The target is a bacterial DUF5615 domain-containing protein.

Target sequence: MPHTVYLDDCSDDNLLIARIKQAGHDVISPRGIGTAGIDDRDHLEYAARHRLVLLTHNPQDFIDLHELWKMHERQHSGILLVYRDNNPSKDMTAADIVEALEKLLASGLPIENTVNTLNHWR

Starting nanobody, numbered sequentially along the chain: QVKLEESGGGLVQAGRSLRLSCAASEHTFSTYTMGWFRQAPGKERESVAVIFASSGRISYADSVKGRFTISRDNAKKTLYLQMNSLKPEDTAVYYCAAASIDYNQGASWGQGTQVTVSS

Predicted complex (target, then binder):
Amino acid sequence: MPHTVYLDDCSDDNLLIARIKQAGHDVISPRGIGTAGIDDRDHLEYAARHRLVLLTHNPQDFIDLHELWKMHERQHSGILLVYRDNNPSKDMTAADIVEALEKLLASGLPIENTVNTLNHWR
Amino acid sequence: QVKLEESGGGLVQAGRSLRLSCAASEHTFSTYTMGWFRQAPGKERESVAVIFASSGRISYADSVKGRFTISRDNAKKTLYLQMNSLKPEDTAVYYCAAASIDYNQGASWGQGTQVTVSS
């Protein structure tokens, strides 16, 4: 079953969107649904309400939100982190991100209520 | 498994200050995300200030930024909330909460301490 990925504002990139679609997954961008520019909390709330897996290039803010939601006993459908070092030899391309996503999904590990660093799945 | 006990609440005049304390059990204090939450009558519980375990960053509710300061003393296993320039809308029961990122359990909560701010 394909997974639906929700991008936050920092990940709302046309090449990444195209690559996710080419891999057979649905993707939702904030620009496409009118949530562009909302706070990170509101992005996570939207993704959780609609059972979407959130992908972000802003890892620490979403890690903090995950910790806060754990204190509130709130649940989400998964958070995928992509770290950038501003180093082309280390940074993930759109293709790298999709390959890592597919490896994670193929692993059979639960995604709901988890935080996964896609860089570790290259 | 963490036991939490709040103290320092009371009745205070608007514009004045209070300091809340939260004593924690013998657990390693630095491995817990800890925070202060509050609940006014008829309202949902809201976060006031949180220190995140993984980042060490502090988050404040917009309504308290610049007036409240969260801090912790790991040696005393105590979390503090310094509340300055208190307003009547700060009236609530204040709760201390802790959650270990490494445990598969929900947060631990104290019993709460009442803060009442008179105009």
């Amino acid at each position: 079953m394909p997974h639906t990925v929700y991008l936050d504002d920092c990940s709302d990139d046309n090449l990444l969107i195209a690559r996710i679609k080419q891999a057979g997954h649905d993707v939702i961008s904030p620009r496409g649904i009118g949530t562009a520019g909302i706070d990170d909390r509101d992005h996570l709330e939207y993704a959780a309400r609609h059972r979407l897996v959130l992908l972000t290039h802003n890892p620490q803010d979403f890690i903090d939100l995950h910790e806060l939601w754990k204190m509130h006993e709130r649940q989400h459908s998964g958070i995928l982190l992509v770290y950038r070092d501003n180093n082309p030899s280390k940074d993930m391309t759109a293709a790298d991100i999709v390959e890592a996503l597919e490896k994670l999904l193929a692993s059979g590990l639960p995604i709901e209520n988890t935080v996964n660093t896609l860089n570790h799945w290259r | 498994q963490v036991k939490l006990e709040e103290s320092g609440g009371g009745l205070v005049q608007a514009g004045r200050s209070l300091r809340l304390s939260c004593a924690a059990s013998e657990h390693t204090f630095s491995t817990y995300t800890m925070g202060w939450f509050r609940q006014a009558p008829g309202k949902e519980r809201e976060s006031v200030a949180v220190i995140f375990a993984s980042s060490g960053r502090i988050s404040y509710a917009d309504s308290v930024k610049g007036r409240f300061t969260i801090s912790r003393d790991n040696a005393k296993k105590t979390l503090y909330l310094q509340m300055n320039s208190l307003k009547p809308e700060d009236t609530a029961v204040y709760y201390c909460a802790a959650a270990s990122i490494d445990y598969n359990q929900g947060a631990s909560w104290g019993q709460g301490t009442q803060v009442t701010v008179s105009s």

All structures here are computed, so every effect on binding is a prediction rather than a measurement.

The first candidate combines G35Y in CDR1 with Y103F in CDR3. The binder's Gly35 only grazes target Met71, and its Tyr103 makes a backbone hydrogen bond to target Lys70. The candidate ranks far lower than the starting design, which remains the incumbent. No reliable pose emerges. A ring may not fit where glycine sat, but the two mutations are not tested separately.

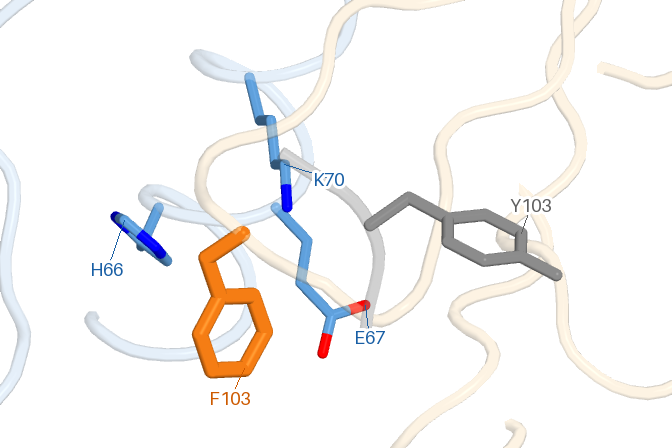
Y103F overlaid on the earlier pose near target His66, Glu67 and Lys70, with the old side chain gray, the new one orange and target residues blue. In every panel, a dashed line is a polar contact in that particular model; the text goes by what most predictions agree on, which may be fewer bonds.

A107F enlarges a CDR3 alanine that lightly touches target Lys70 and Met71. It ranks lower, and the complex cannot be modeled with confidence. Phenylalanine could suit these long side chains chemically, but it may need more room than the site offers.

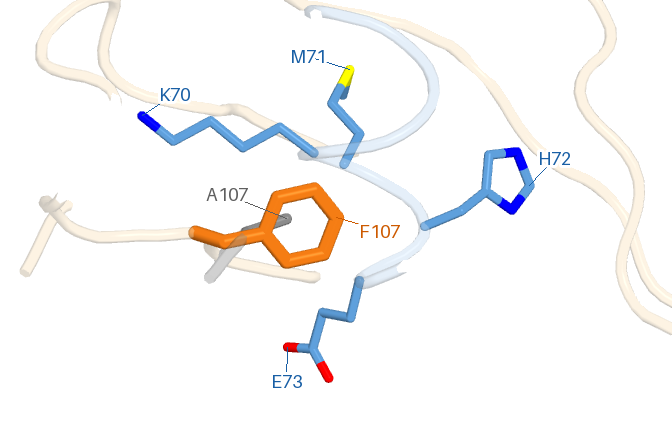
A107F overlaid on the earlier pose near target Lys70, Met71, His72 and Glu73.

I101S and G106P alter CDR3 together, where Ile101 rests against target Glu67 and Gly106 has no consistent target contact. The pair ranks lower and yields no dependable pose. Serine removes nonpolar surface and proline restricts a flexible backbone, so either could be responsible.

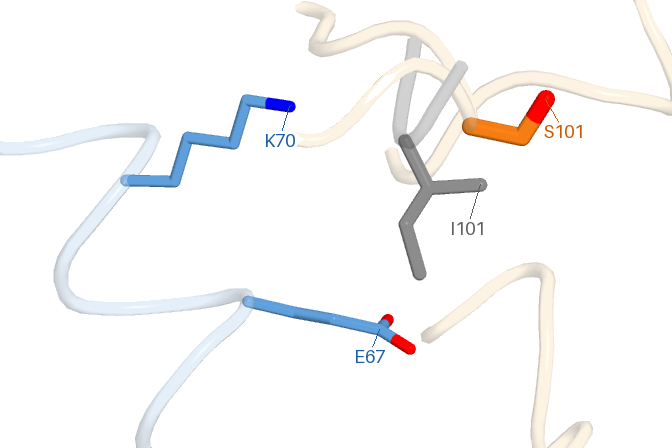
I101S overlaid on the earlier pose near target Glu67 and Lys70.

In CDR2, R57N replaces an arginine that forms salt bridges with target Asp61 and Asp64, lies against target Gln60 and hydrogen-bonds to its backbone. The ranking is about unchanged, and the incumbent stays. Asn57 retains only a hydrogen bond to Asp64, which suggests that the salt bridges contribute less than their appearance implies.

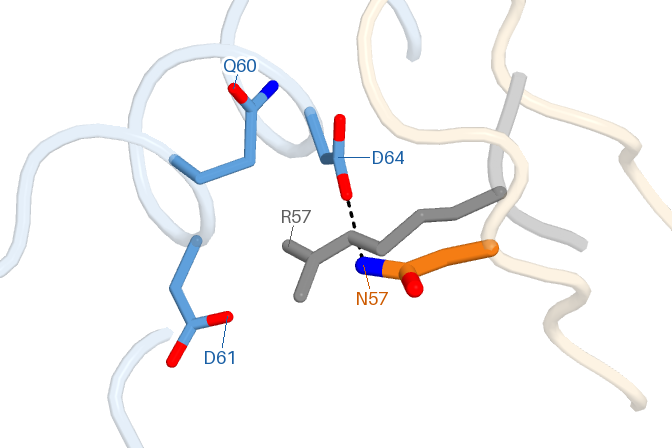
R57N beside target Gln60, Asp61 and Asp64.

S55T adds a methyl group to a CDR2 serine that contacts target Gln60 and hydrogen-bonds to target Asp64. This candidate ranks far higher and becomes the incumbent. Thr55 preserves both interactions and also packs against Asp64. Its branched side chain probably fills a little more space while keeping the hydroxyl close to the carboxylate.

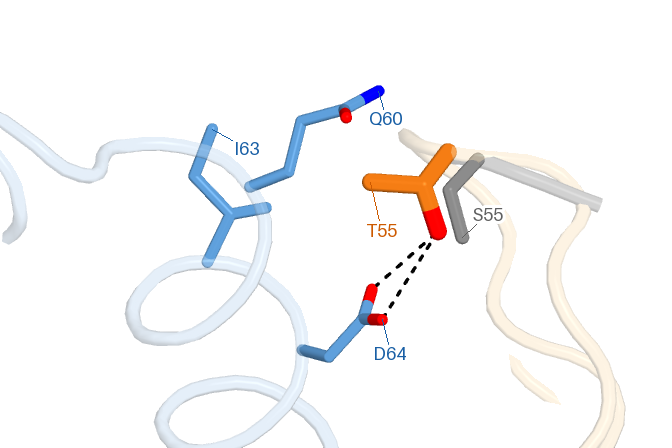
S55T beside target Gln60, Ile63 and Asp64.

T55N exchanges that threonine, with its packing on target Gln60 and Asp64 and its hydrogen bond to Asp64, for an amide. The result ranks far lower. Asn55 only brushes those residues, and binder Ala53 and Ser54 lose their hydrogen bonds to target Glu67. Ser54 turns to Gln60 and Asp64, and binder Ala99 gains contact with target Met71, evidently without compensating. Position 55 appears to need a short, well-placed hydroxyl, not merely a polar group.

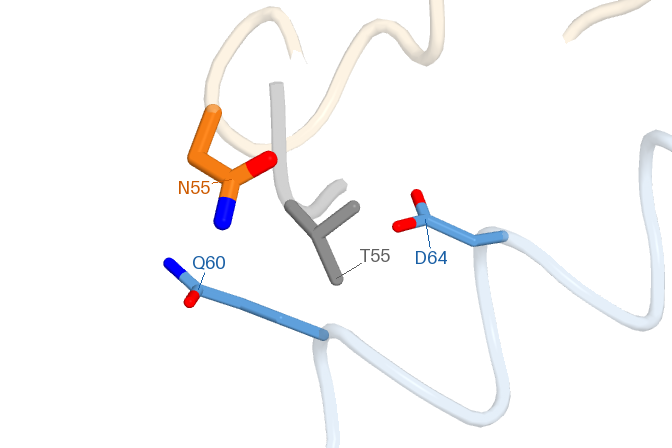
T55N beside target Gln60 and Asp64, with the old binder overlaid on the new pose.

With Thr55 retained, S54N changes the neighboring CDR2 serine, which hydrogen-bonds to target Glu67 through both side chain and backbone. It ranks higher and takes over as the incumbent. Asn54 hydrogen-bonds to both Asp64 and Glu67 and packs against Gln60, Ile63 and Asp64 of the target. Binder Thr55 gains contact with target Asp61 and a backbone hydrogen bond to Asp64, while binder Val50 meets target Leu68. Binder Ala53 loses its bond to Glu67, and Arg57 releases Gln60. The likely advantage is that asparagine reaches acidic residues on successive turns of the target helix.

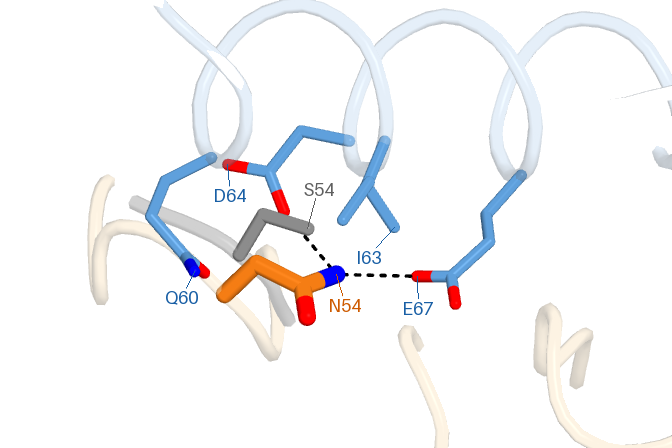
S54N beside target Gln60, Ile63, Asp64 and Glu67, with the old binder overlaid on the new pose.

A107S adds a hydroxyl to the CDR3 alanine, which in this incumbent sits against target Met71. The candidate ranks far lower, with no trustworthy pose. Serine is only a little larger than alanine, so the likelier problem is a polar group placed against the nonpolar methionine.

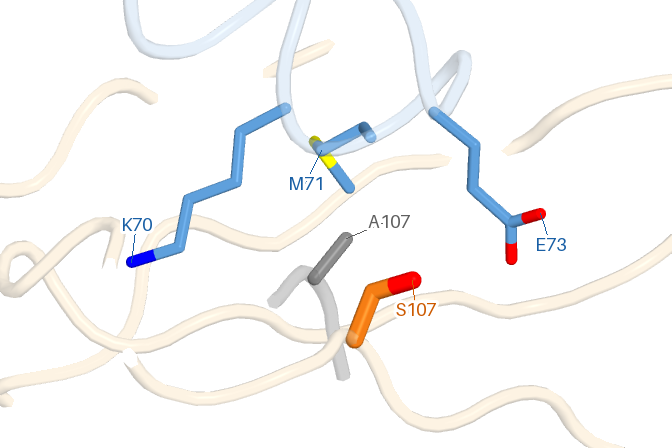
A107S beside target Lys70, Met71 and Glu73.

The next candidate pairs I101V with Y103E in CDR3. Ile101 now packs against target Ile63 and Val115 and makes a backbone hydrogen bond to Glu67, while Tyr103 still makes one to target Lys70. Together the mutations rank higher, and both pass into the new incumbent. Val101 keeps the isoleucine's contacts and adds target His66, Glu103 keeps the backbone bond, and binder Ala107 gains packing against Lys70. Valine may fit more neatly, and glutamate may benefit from the nearby lysine's charge, although no salt bridge is seen. Neither mutation can be credited alone.

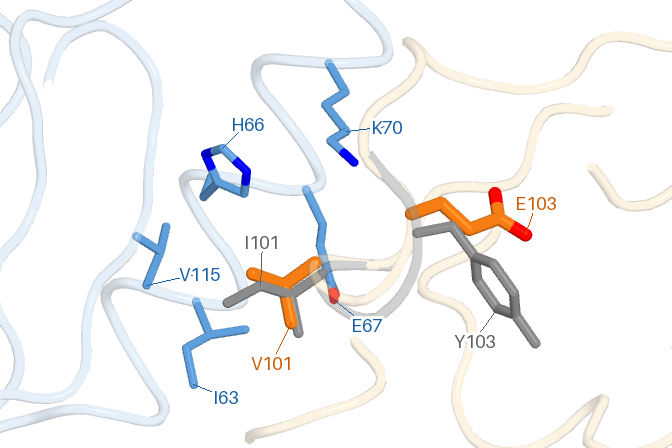
I101V and Y103E beside target Ile63, His66, Glu67, Lys70 and Val115.

G35F, made on this new incumbent, replaces the CDR1 glycine that skims target Met71. It ranks far lower and cannot be placed reliably on the target. Together with the earlier tyrosine candidate, this suggests that position 35 lacks space for an aromatic ring.

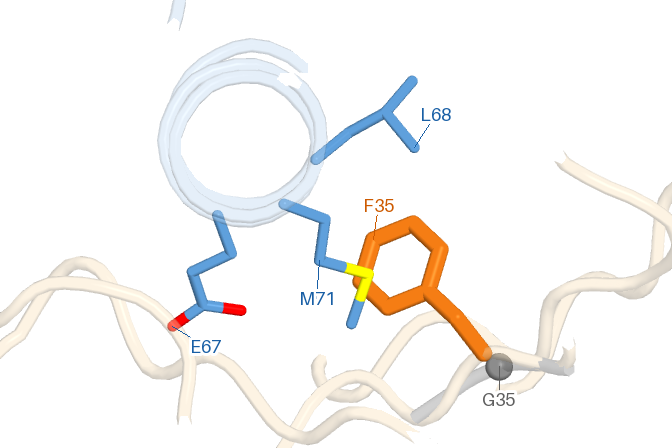
G35F overlaid on the earlier pose near target Glu67, Leu68 and Met71.

A107P puts proline in place of the CDR3 alanine lying against target Lys70 and Met71. This mutation ranks lower. Pro107 touches the same residues, so the contacts do not explain the drop, though backbone strain is possible. Alanine has now outranked aromatic, polar and cyclic replacements.

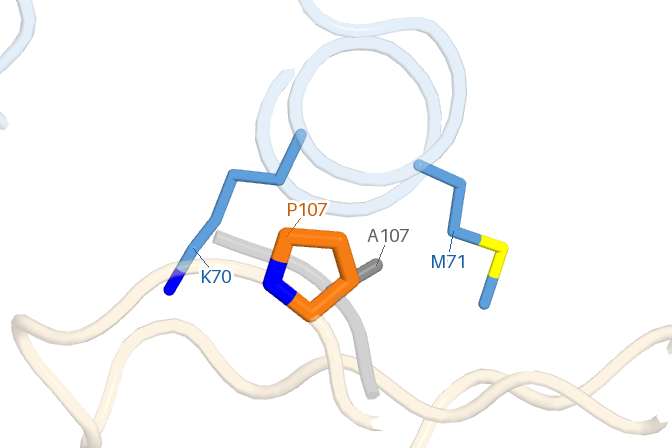
A107P beside target Lys70 and Met71.

A53T changes a CDR2 alanine that has only marginal contact with target Asp64 and Glu67. The candidate ranks about level with the incumbent and is not adopted. Thr53 remains just as peripheral, and binder Val50 loses contact with target Leu68. The added hydroxyl apparently finds no useful partner.

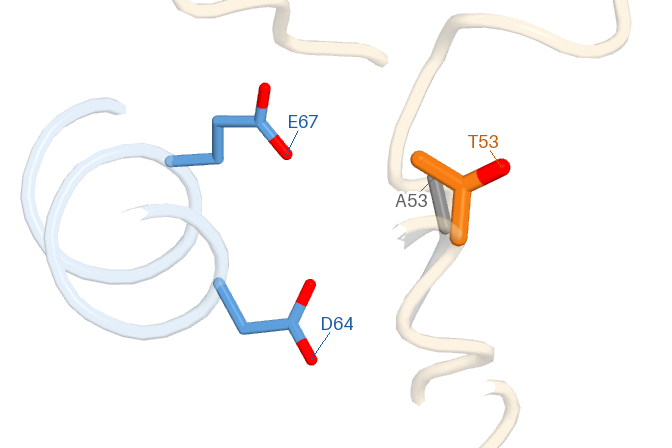
A53T beside target Asp64 and Glu67.

In CDR1, T33Y replaces a threonine that both hydrogen-bonds to and packs against target Glu67. It ranks far lower, and no credible pose is obtained. Tyrosine also has a hydroxyl, but carries it at the far end of a bulky ring, probably beyond the position that Glu67 requires.

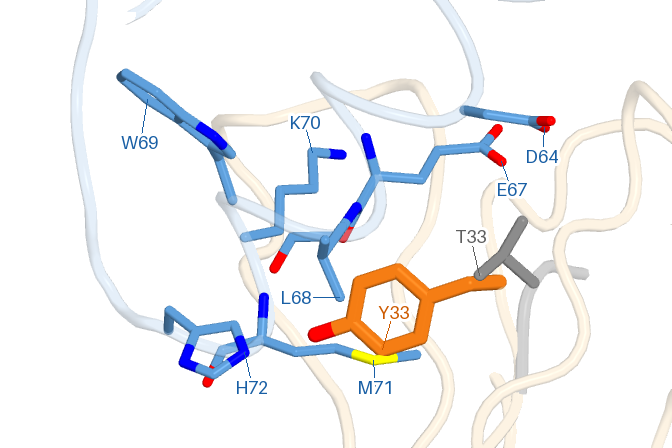
T33Y overlaid on the earlier pose near target Asp64, Glu67, Leu68, Met71 and neighboring residues.

T33K substitutes a positive charge for the same threonine and its contacts with target Glu67. This candidate also ranks far lower, again without a reliable pose. Although lysine could in principle pair with glutamate, both replacements suggest that this site calls for a short side chain.

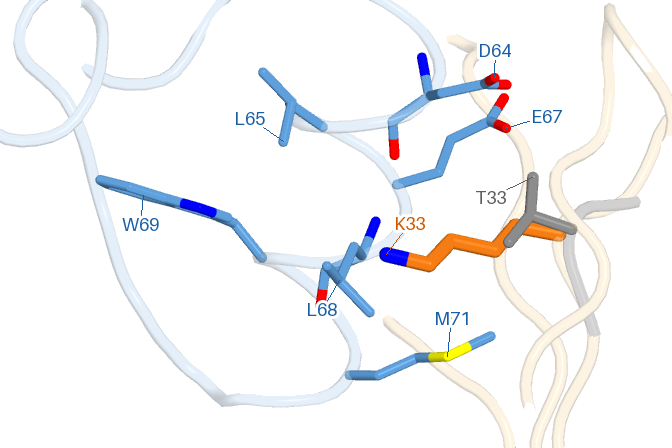
T33K overlaid on the earlier pose near target Asp64, Glu67, Leu68, Met71 and neighboring residues.

V50P in CDR2 is combined with V101M in CDR3. Val50 contacts target Leu68, while Val101 packs against target Ile63, His66 and Val115 and makes a backbone hydrogen bond to Glu67. The combination ranks lower. Pro50 still meets Leu68, and Met101 keeps the valine's interactions except that with His66. Methionine may fit less snugly, or proline may distort the backbone, and the two effects cannot be separated.

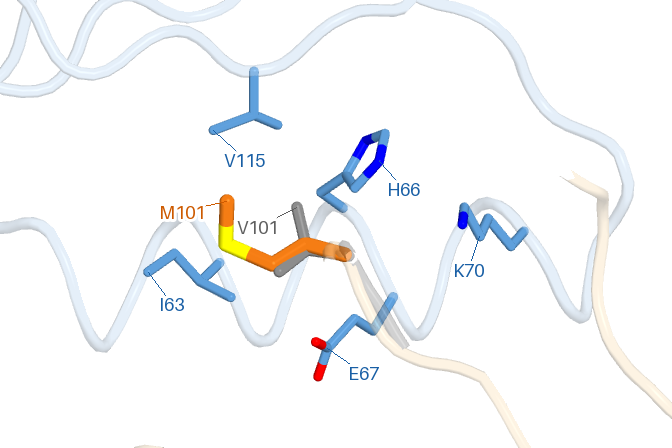
V101M beside target Ile63, His66, Glu67, Lys70 and Val115.

A97F enlarges an alanine at the base of CDR3 that lies against target Met71. The candidate ranks far lower, and its pose is uncertain. As at binder positions 35 and 107, a ring probably intrudes on the space that Met71 occupies.

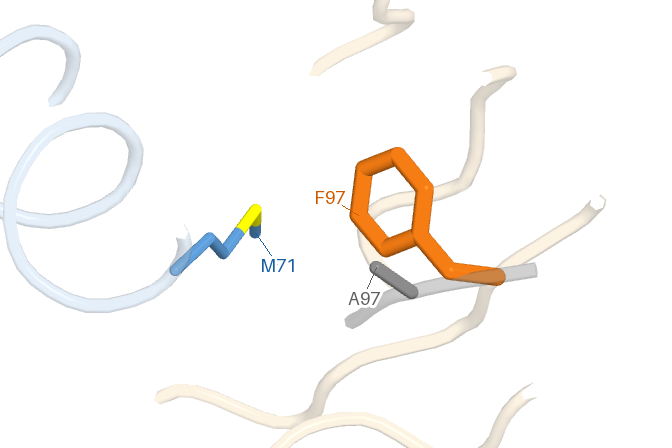
A97F overlaid on the earlier pose near target Met71.

The best design overall carries S54N, S55T, I101V and Y103E. It ranks far higher than the starting nanobody, and its interface is predicted with confidence.

Final sequence: QVKLEESGGGLVQAGRSLRLSCAASEHTFSTYTMGWFRQAPGKERESVAVIFANTGRISYADSVKGRFTISRDNAKKTLYLQMNSLKPEDTAVYYCAAASVDENQGASWGQGTQVTVSS

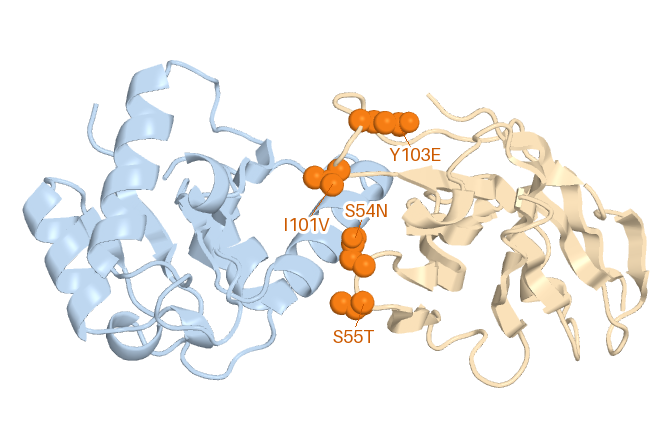
The final complex, with the target pale blue, the binder pale orange and the side chains that differ from the start shown as orange spheres.

The predictions favor a binder that follows the target's helical surface from Gln60 to His72 with mostly compact side chains. Target Asp64 and Glu67 are best served by short, neutral hydrogen-bonding residues: Thr33, Asn54 and Thr55 of the binder. These are not interchangeable, since asparagine is favored at 54 but strongly disfavored at 55. Positive charge shows no clear advantage, as Arg57 can give way to asparagine with little effect and lysine at 33 ranks far lower.

Target Met71 is surrounded by binder Ala97, Ala99 and Ala107, with framework Phe37 and Trp109 supplying larger nonpolar surfaces and Gly35 leaving room. Binder Val50 and Phe52 cover target Leu68. Binder Val101, favored in combination with Glu103, provides a compact hydrophobic contact with target Ile63, His66 and Val115, while binder Ser100, Glu103 and Gln105 engage target Lys70 through backbone hydrogen bonds. The models argue against aromatic rings at binder positions 33, 35, 97 and 107, and against serine or proline at 107. They favor small adjustments that add packing while preserving the hydrogen bonds to Asp64 and Glu67.